User: What chemical problem does this site on a DUF2018 family protein from Sulfurimonas pose for a binder?

Expert: The site is mostly helical and mixes hydrophobic side chains with charged and polar ones. A binder has to cover the greasy parts without burying polar groups that lack partners. All structures and outcomes here are computed, not measured, and each effect reflects how a predicted interface is rated.

User: The target is: MSYSALFEDEEDIFGGSPRSKFMDVVFNANNDIVRQELENFIEKAATMELMLEEQLGEDVDDAIARYKNSHLDDVNTKTKSIFVEIMGSILSQSE

The starting minibinder is: SEELFRKMSDAELKKLFVEVLKDRIKNTKSKLKKSFFKMSLNEIRQTGNREYLIRLAVSVVVVIEN

Structure prediction before any mutation:
């Protein structure tokens, strides 16, 4: 039995993490809803990059990397928030 | 709902959503929703970040209402 299967049981006991539960939702929710939500997020990310290019006048990837490396805790917390928000959106439309 | 949550203290939000989530975990039949509520309960108990707590509470309500 894989180590992953053991962790799934422990996640049920301890609730799991936003990252691991996000993947469970993506792999097990309605495919059309998941596709729609992923496409929406990709379009949002593309829009944000264009806005940043206009404002910064520099390579957006470099600016993002610098910001992330100097704000690791804030980025980690925001990442969890986004996992939770996308999961909630998918689940509210499912079942 | 978010406006109401922003008027509450972190302690008040945690107390409310711990009880809400315990009830949802007991009464929800969907495995995916139950798993989401279990994860949410753990995060609400552990977080010291107010903005994350509010986003988490909003997302929990969205799943409950639909």

The first step changes binder L to M at position 32 and E to I at position 43. What happens?

Expert: L32 lies against target V25, N28, A29 and L91, while E43 touches P18 and forms a salt bridge with K80. The pair is predicted to weaken binding. M32 keeps only N28 and L91, I43 loses the salt bridge, and binder R55, L56 and S59 lose contacts too. Either mutation could be responsible.

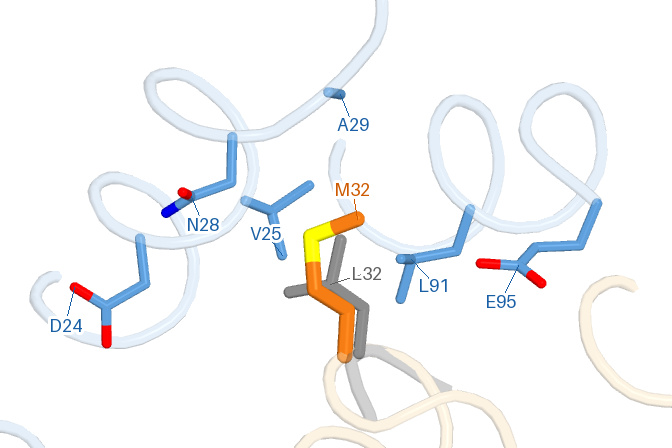
L to M at position 32 near target V25, N28 and L91, with the old side chain gray, the new one orange and target residues blue. Dashes in these pictures mark polar contacts in a single prediction; a bond that most other predictions lack is treated as absent in the text.

User: What about M to E at position 39 with S to G at position 59?

Expert: Binder M39 nestles among target P18, K21, V84 and M87, and S59 meets V84. The variant scores far below the start, with no reliable placement on the target. A charge in a greasy pocket and a helix-loosening glycine are both plausible causes.

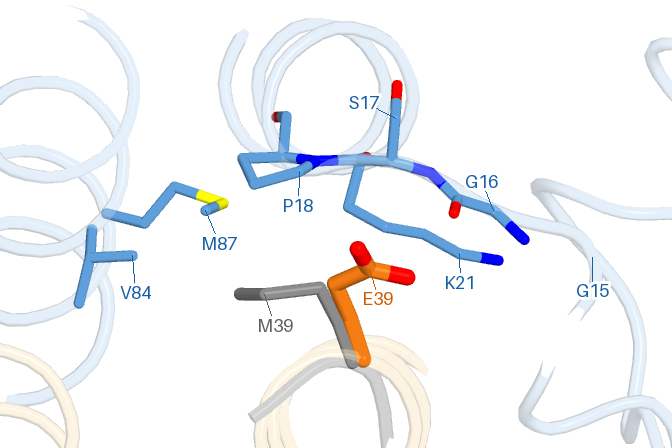
M to E at position 39, with target P18, K21, V84 and M87.

User: And N to Y at position 42?

Expert: Binder N42 only grazes target F14 and G16. Predicted binding is essentially unchanged. The tyrosine does rest against F14, but that contact apparently adds little, and N42 stays.

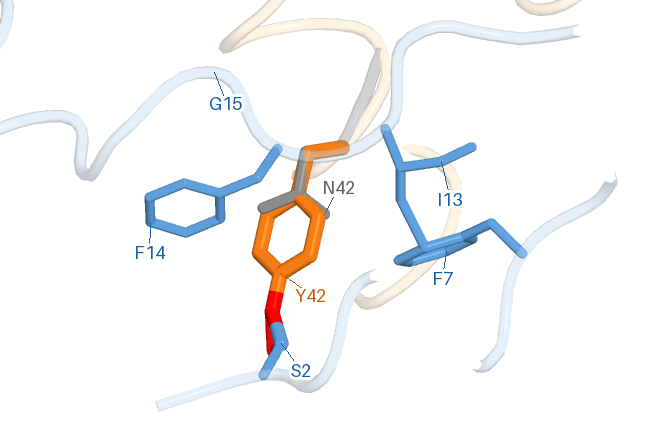
N to Y at position 42 near target F14, with the old binder laid onto the new pose.

User: How does M to G at position 39 fare?

Expert: This removes the side chain lying between target P18, K21, V84 and M87, and is computed to be unfavorable. Glycine just brushes K21, probably leaving the pocket empty.

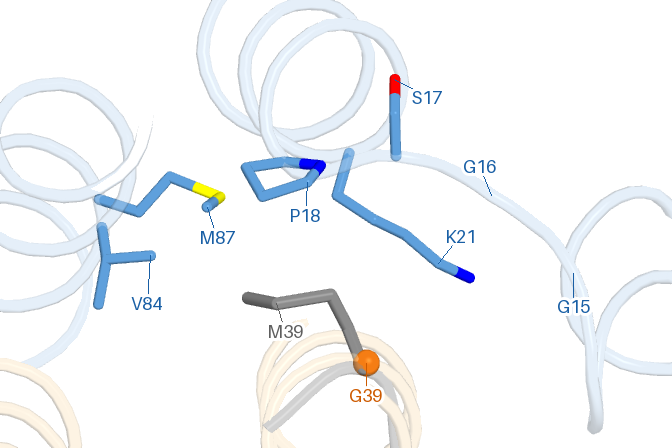
M to G at position 39, with target P18, K21, V84 and M87.

User: And S to G at position 35?

Expert: Binder S35, in the third helix, hydrogen bonds to target K21. The mutation is predicted to strengthen binding, making this the running best. G35 has only glancing contact with G15 and K21, so the contacts don't explain the gain, though less bulk may let the helix settle more comfortably.

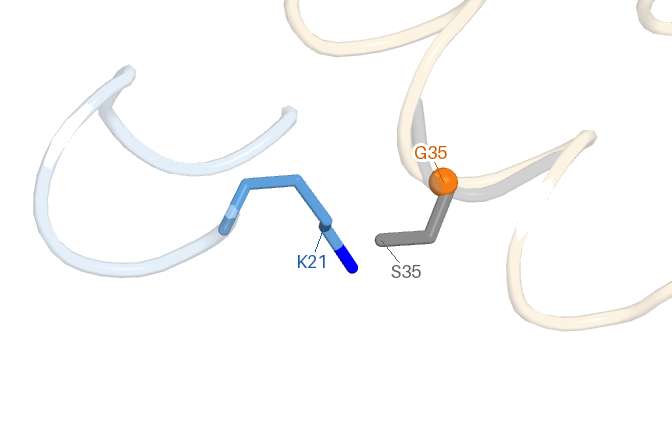
S to G at position 35, beside target K21.

User: What does F to Q at position 36 do?

Expert: Binder F36 covers target V84, M87, G88 and L91. The variant is a much poorer predicted binder than the running best and has no dependable docked arrangement. A polar amide is probably a poor substitute for a ring on this hydrophobic patch.

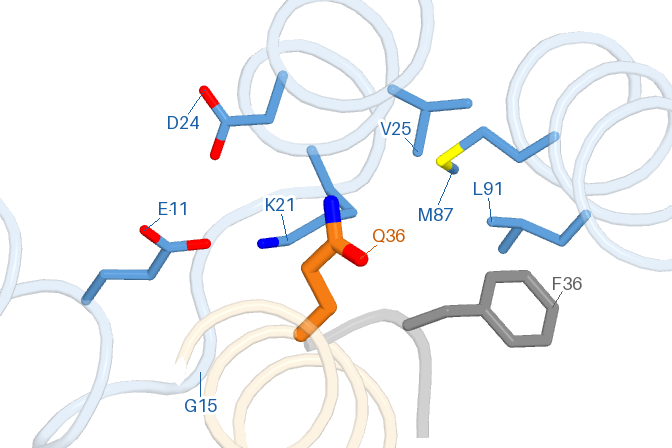
F to Q at position 36 near target M87 and L91, with the variant laid onto the earlier design's pose.

User: What about R to Q at position 55?

Expert: In the running best, R55 on the binder's fourth helix contacts target S81. Glutamine is predicted to stabilize the complex and is carried forward alongside G35. It touches both S81 and E85, while binder Y52 gains V84 and F36 loses G88. The shorter, neutral side chain may fit better against the target helix.

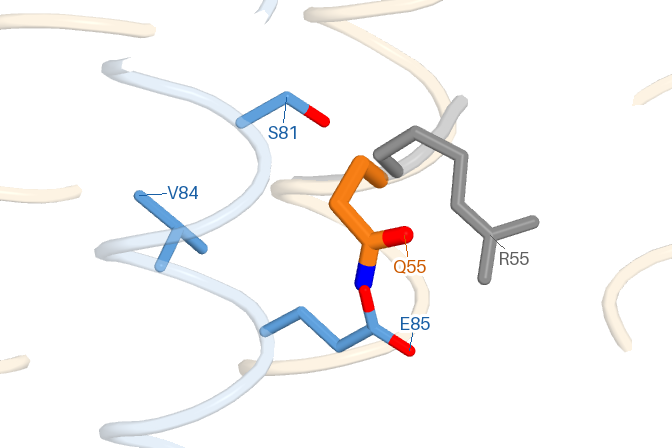
R to Q at position 55, with target S81, V84 and E85.

User: And F to Y at position 36?

Expert: The phenyl ring now sits against target V84, M87 and L91. Adding a hydroxyl is predicted to weaken binding. Y36 trades V84 for G88, binder Y52 and S59 also lose V84, and Q55 loses E85. As with glutamine, the patch seems to resist a polar group.

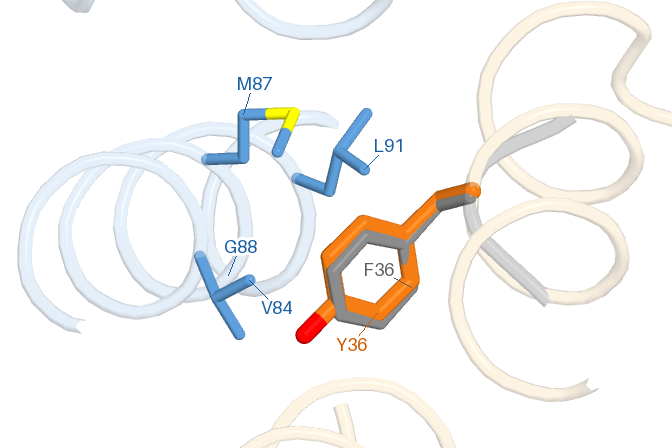
F to Y at position 36, with target V84, M87, G88 and L91.

User: How about E to S at position 43 with S to V at position 59?

Expert: Binder E43 touches target P18 and pairs with K80, while S59 contacts V84 and hydrogen bonds to its backbone. This step scores below the running best. S43 hardly reaches P18, V59 touches V84 without the hydrogen bond, and binder M39 loses V84. Both polar links vanish together, so their costs can't be separated.

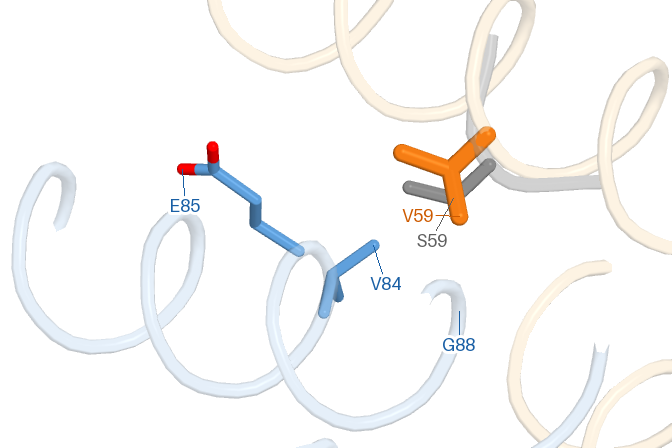
S to V at position 59, with target V84, E85 and G88.

User: What happens with F to R at position 36?

Expert: Arginine replaces the ring covering target V84, M87 and L91, and is computed to be highly unfavorable. No convincing bound arrangement emerges, probably because a charge is costly to bury on this patch.

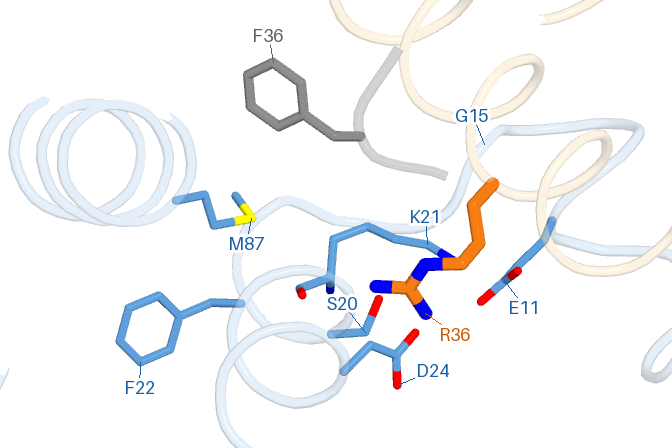
F to R at position 36 near target K21, D24 and M87, with the variant laid onto the earlier design's pose.

User: And Q to K at position 46?

Expert: Binder Q46 has no consistent contact with the target. The variant scores level with the running best. Lysine finds no steady partner either, which likely explains the indifference, and Q46 remains.

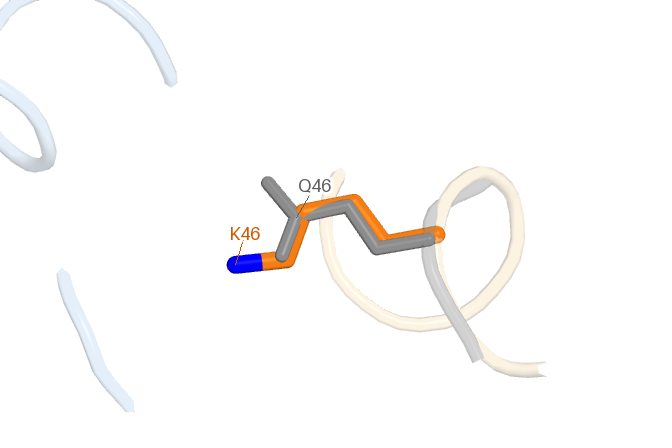
Q to K at position 46, with no target residue close enough to be drawn.

User: What about M to Y at position 39?

Expert: Binder M39 contacts target P18, K21, V84 and M87, and shares a backbone hydrogen bond with G15. Tyrosine is predicted to destabilize the complex greatly. It gains G16 but loses V84 and that bond. Elsewhere, binder L32 gains L91 and K33 gains E95, while E43 loses P18. Taken with the glycine result, this suggests a pocket that needs filling by something slim and flexible.

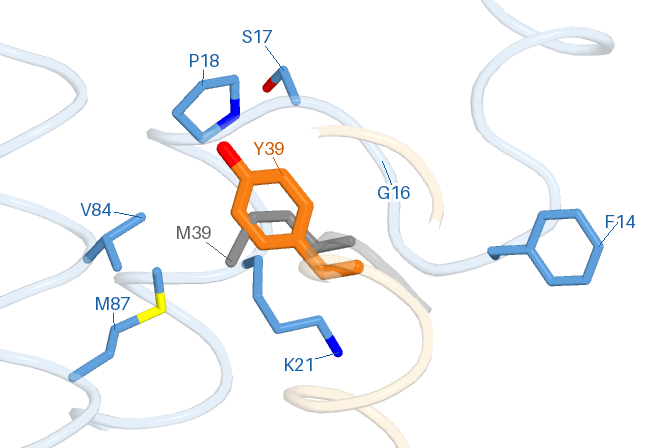
M to Y at position 39, with target G16, P18, K21, V84 and M87.

User: And F to Y at position 36 together with L to K at position 56?

Expert: Binder F36 and L56 both touch target V84, and F36 also meets M87 and L91. The variant scores far below the running best and cannot be placed with confidence. Y36 alone costs less, so lysine probably adds harm by bringing a charge next to V84.

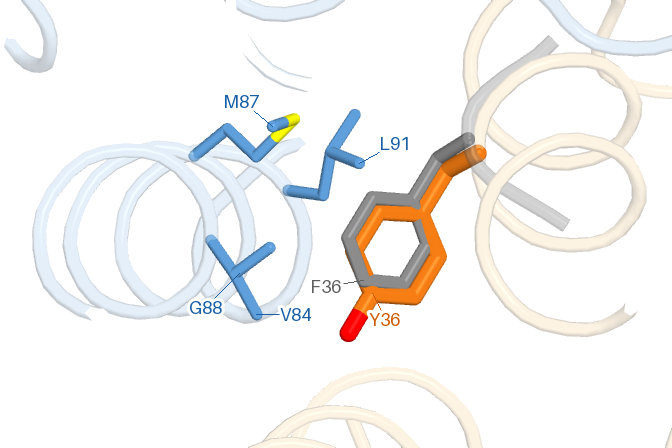
F to Y at position 36, with target V84, M87, G88 and L91.

User: How do K to I at position 33 and V to E at position 62 fare?

Expert: Binder K33 leans on target L91, and V62 skims G88 and S92. The result is a better predicted binder, and both mutations join the running best. I33 only brushes L91, and E62 lightly meets G88, S89 and S92. Binder L32 gains L91, while F36 loses V84. These shifts offer no clear explanation, and neither mutation can be credited alone.

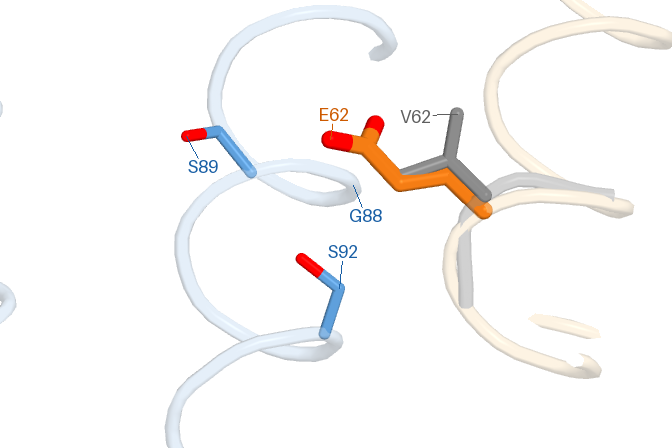
V to E at position 62, with target G88, S89 and S92.

User: What about Q to R at position 55?

Expert: Binder Q55 rests against target S81 and E85. Restoring arginine is predicted to weaken binding. R55 only grazes S81 and V84, binder Y52 loses V84, and S59 loses its hydrogen bond. This agrees with the earlier swap and suggests that fit matters more here than a charge opposite to E85.

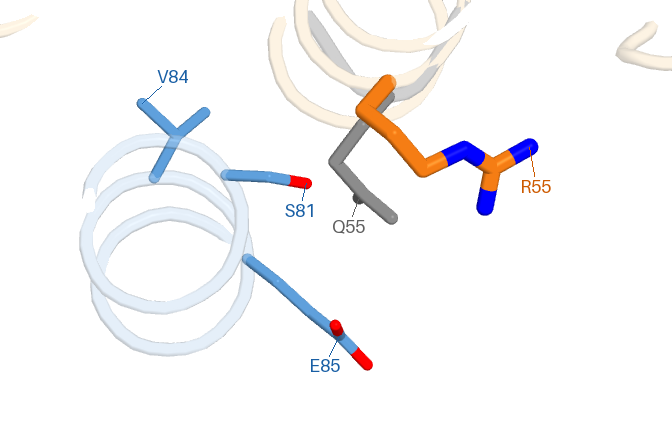
Q to R at position 55, with target S81, V84 and E85.

User: And Y to W at position 52 with V to S at position 63?

Expert: Binder Y52 stretches across target T77, K80, S81 and V84, and V63 contacts G88 and L91. The pair is computed to be strongly unfavorable. W52 trades T77 for P18, and S63 loses L91. Binder N49 and S59 gain hydrogen bonds, but M39 loses M87 and the E43 salt bridge breaks. The larger ring may shift the binder, or serine may leave L91 poorly covered.

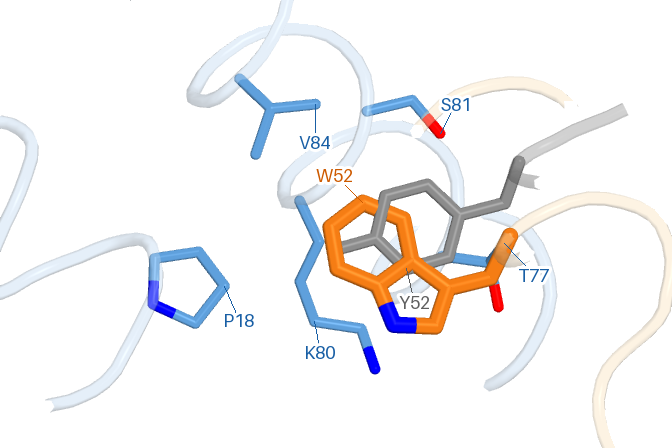
Y to W at position 52, with target P18, T77, K80, S81 and V84.

User: What does E to L at position 62 do?

Expert: Binder E62 lightly touches target G88, S89 and S92. Leucine leaves predicted binding about the same, despite firmer contact with S92. The position seems not to need a charge, and E62 stays.

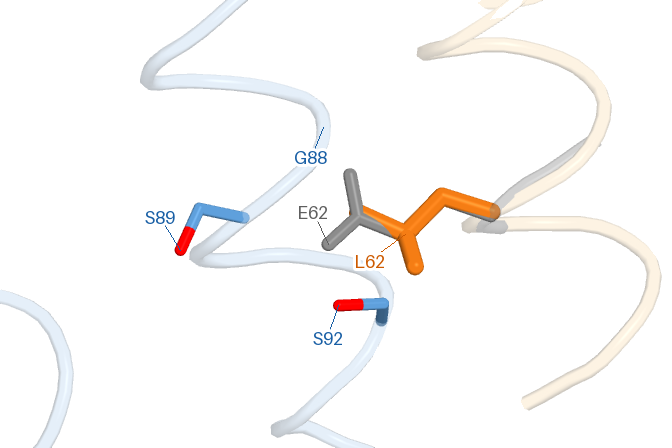
E to L at position 62, with target G88, S89 and S92.

User: Which design is best overall?

Expert: It carries K to I at position 33, S to G at position 35, R to Q at position 55 and V to E at position 62. It scores far above the start, and its interface is modelled with confidence.

Its sequence is: SEELFRKMSDAELKKLFVEVLKDRIKNTKSKLIKGFFKMSLNEIRQTGNREYLIQLAVSVVEVIEN

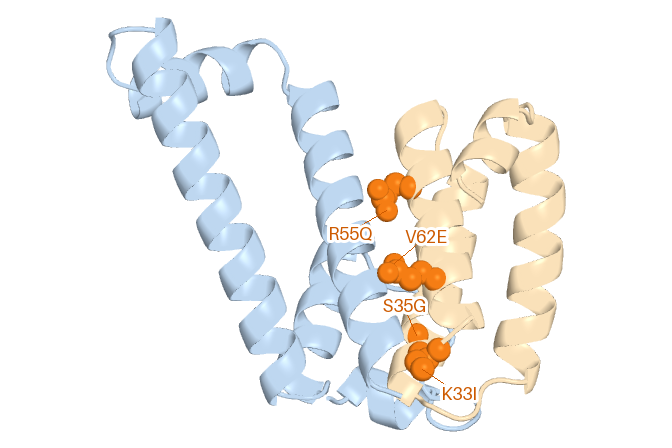
The final complex, with the target pale blue, the binder pale orange and side chains that differ from the start as orange spheres.

User: So what does this target want from a binder?

Expert: The predictions favor a hydrophobic core, with phenylalanine at binder position 36 against target M87 and L91, and methionine at 39 among P18, K21, V84 and M87. Around it, they prefer glycine to serine at 35 and glutamine to arginine at 55.

Evidence from paired mutations is less certain, but supports keeping binder L32, L56 and V63 for hydrophobic cover, Y52 along the target helix, E43 for its salt bridge with K80, and S59 for its hydrogen bond to V84. Binder positions 42, 46 and 62 tolerate the substitutions tried. The main things to avoid are polar or charged groups at 36, an empty or overfilled pocket at 39, and probably a charge at 56.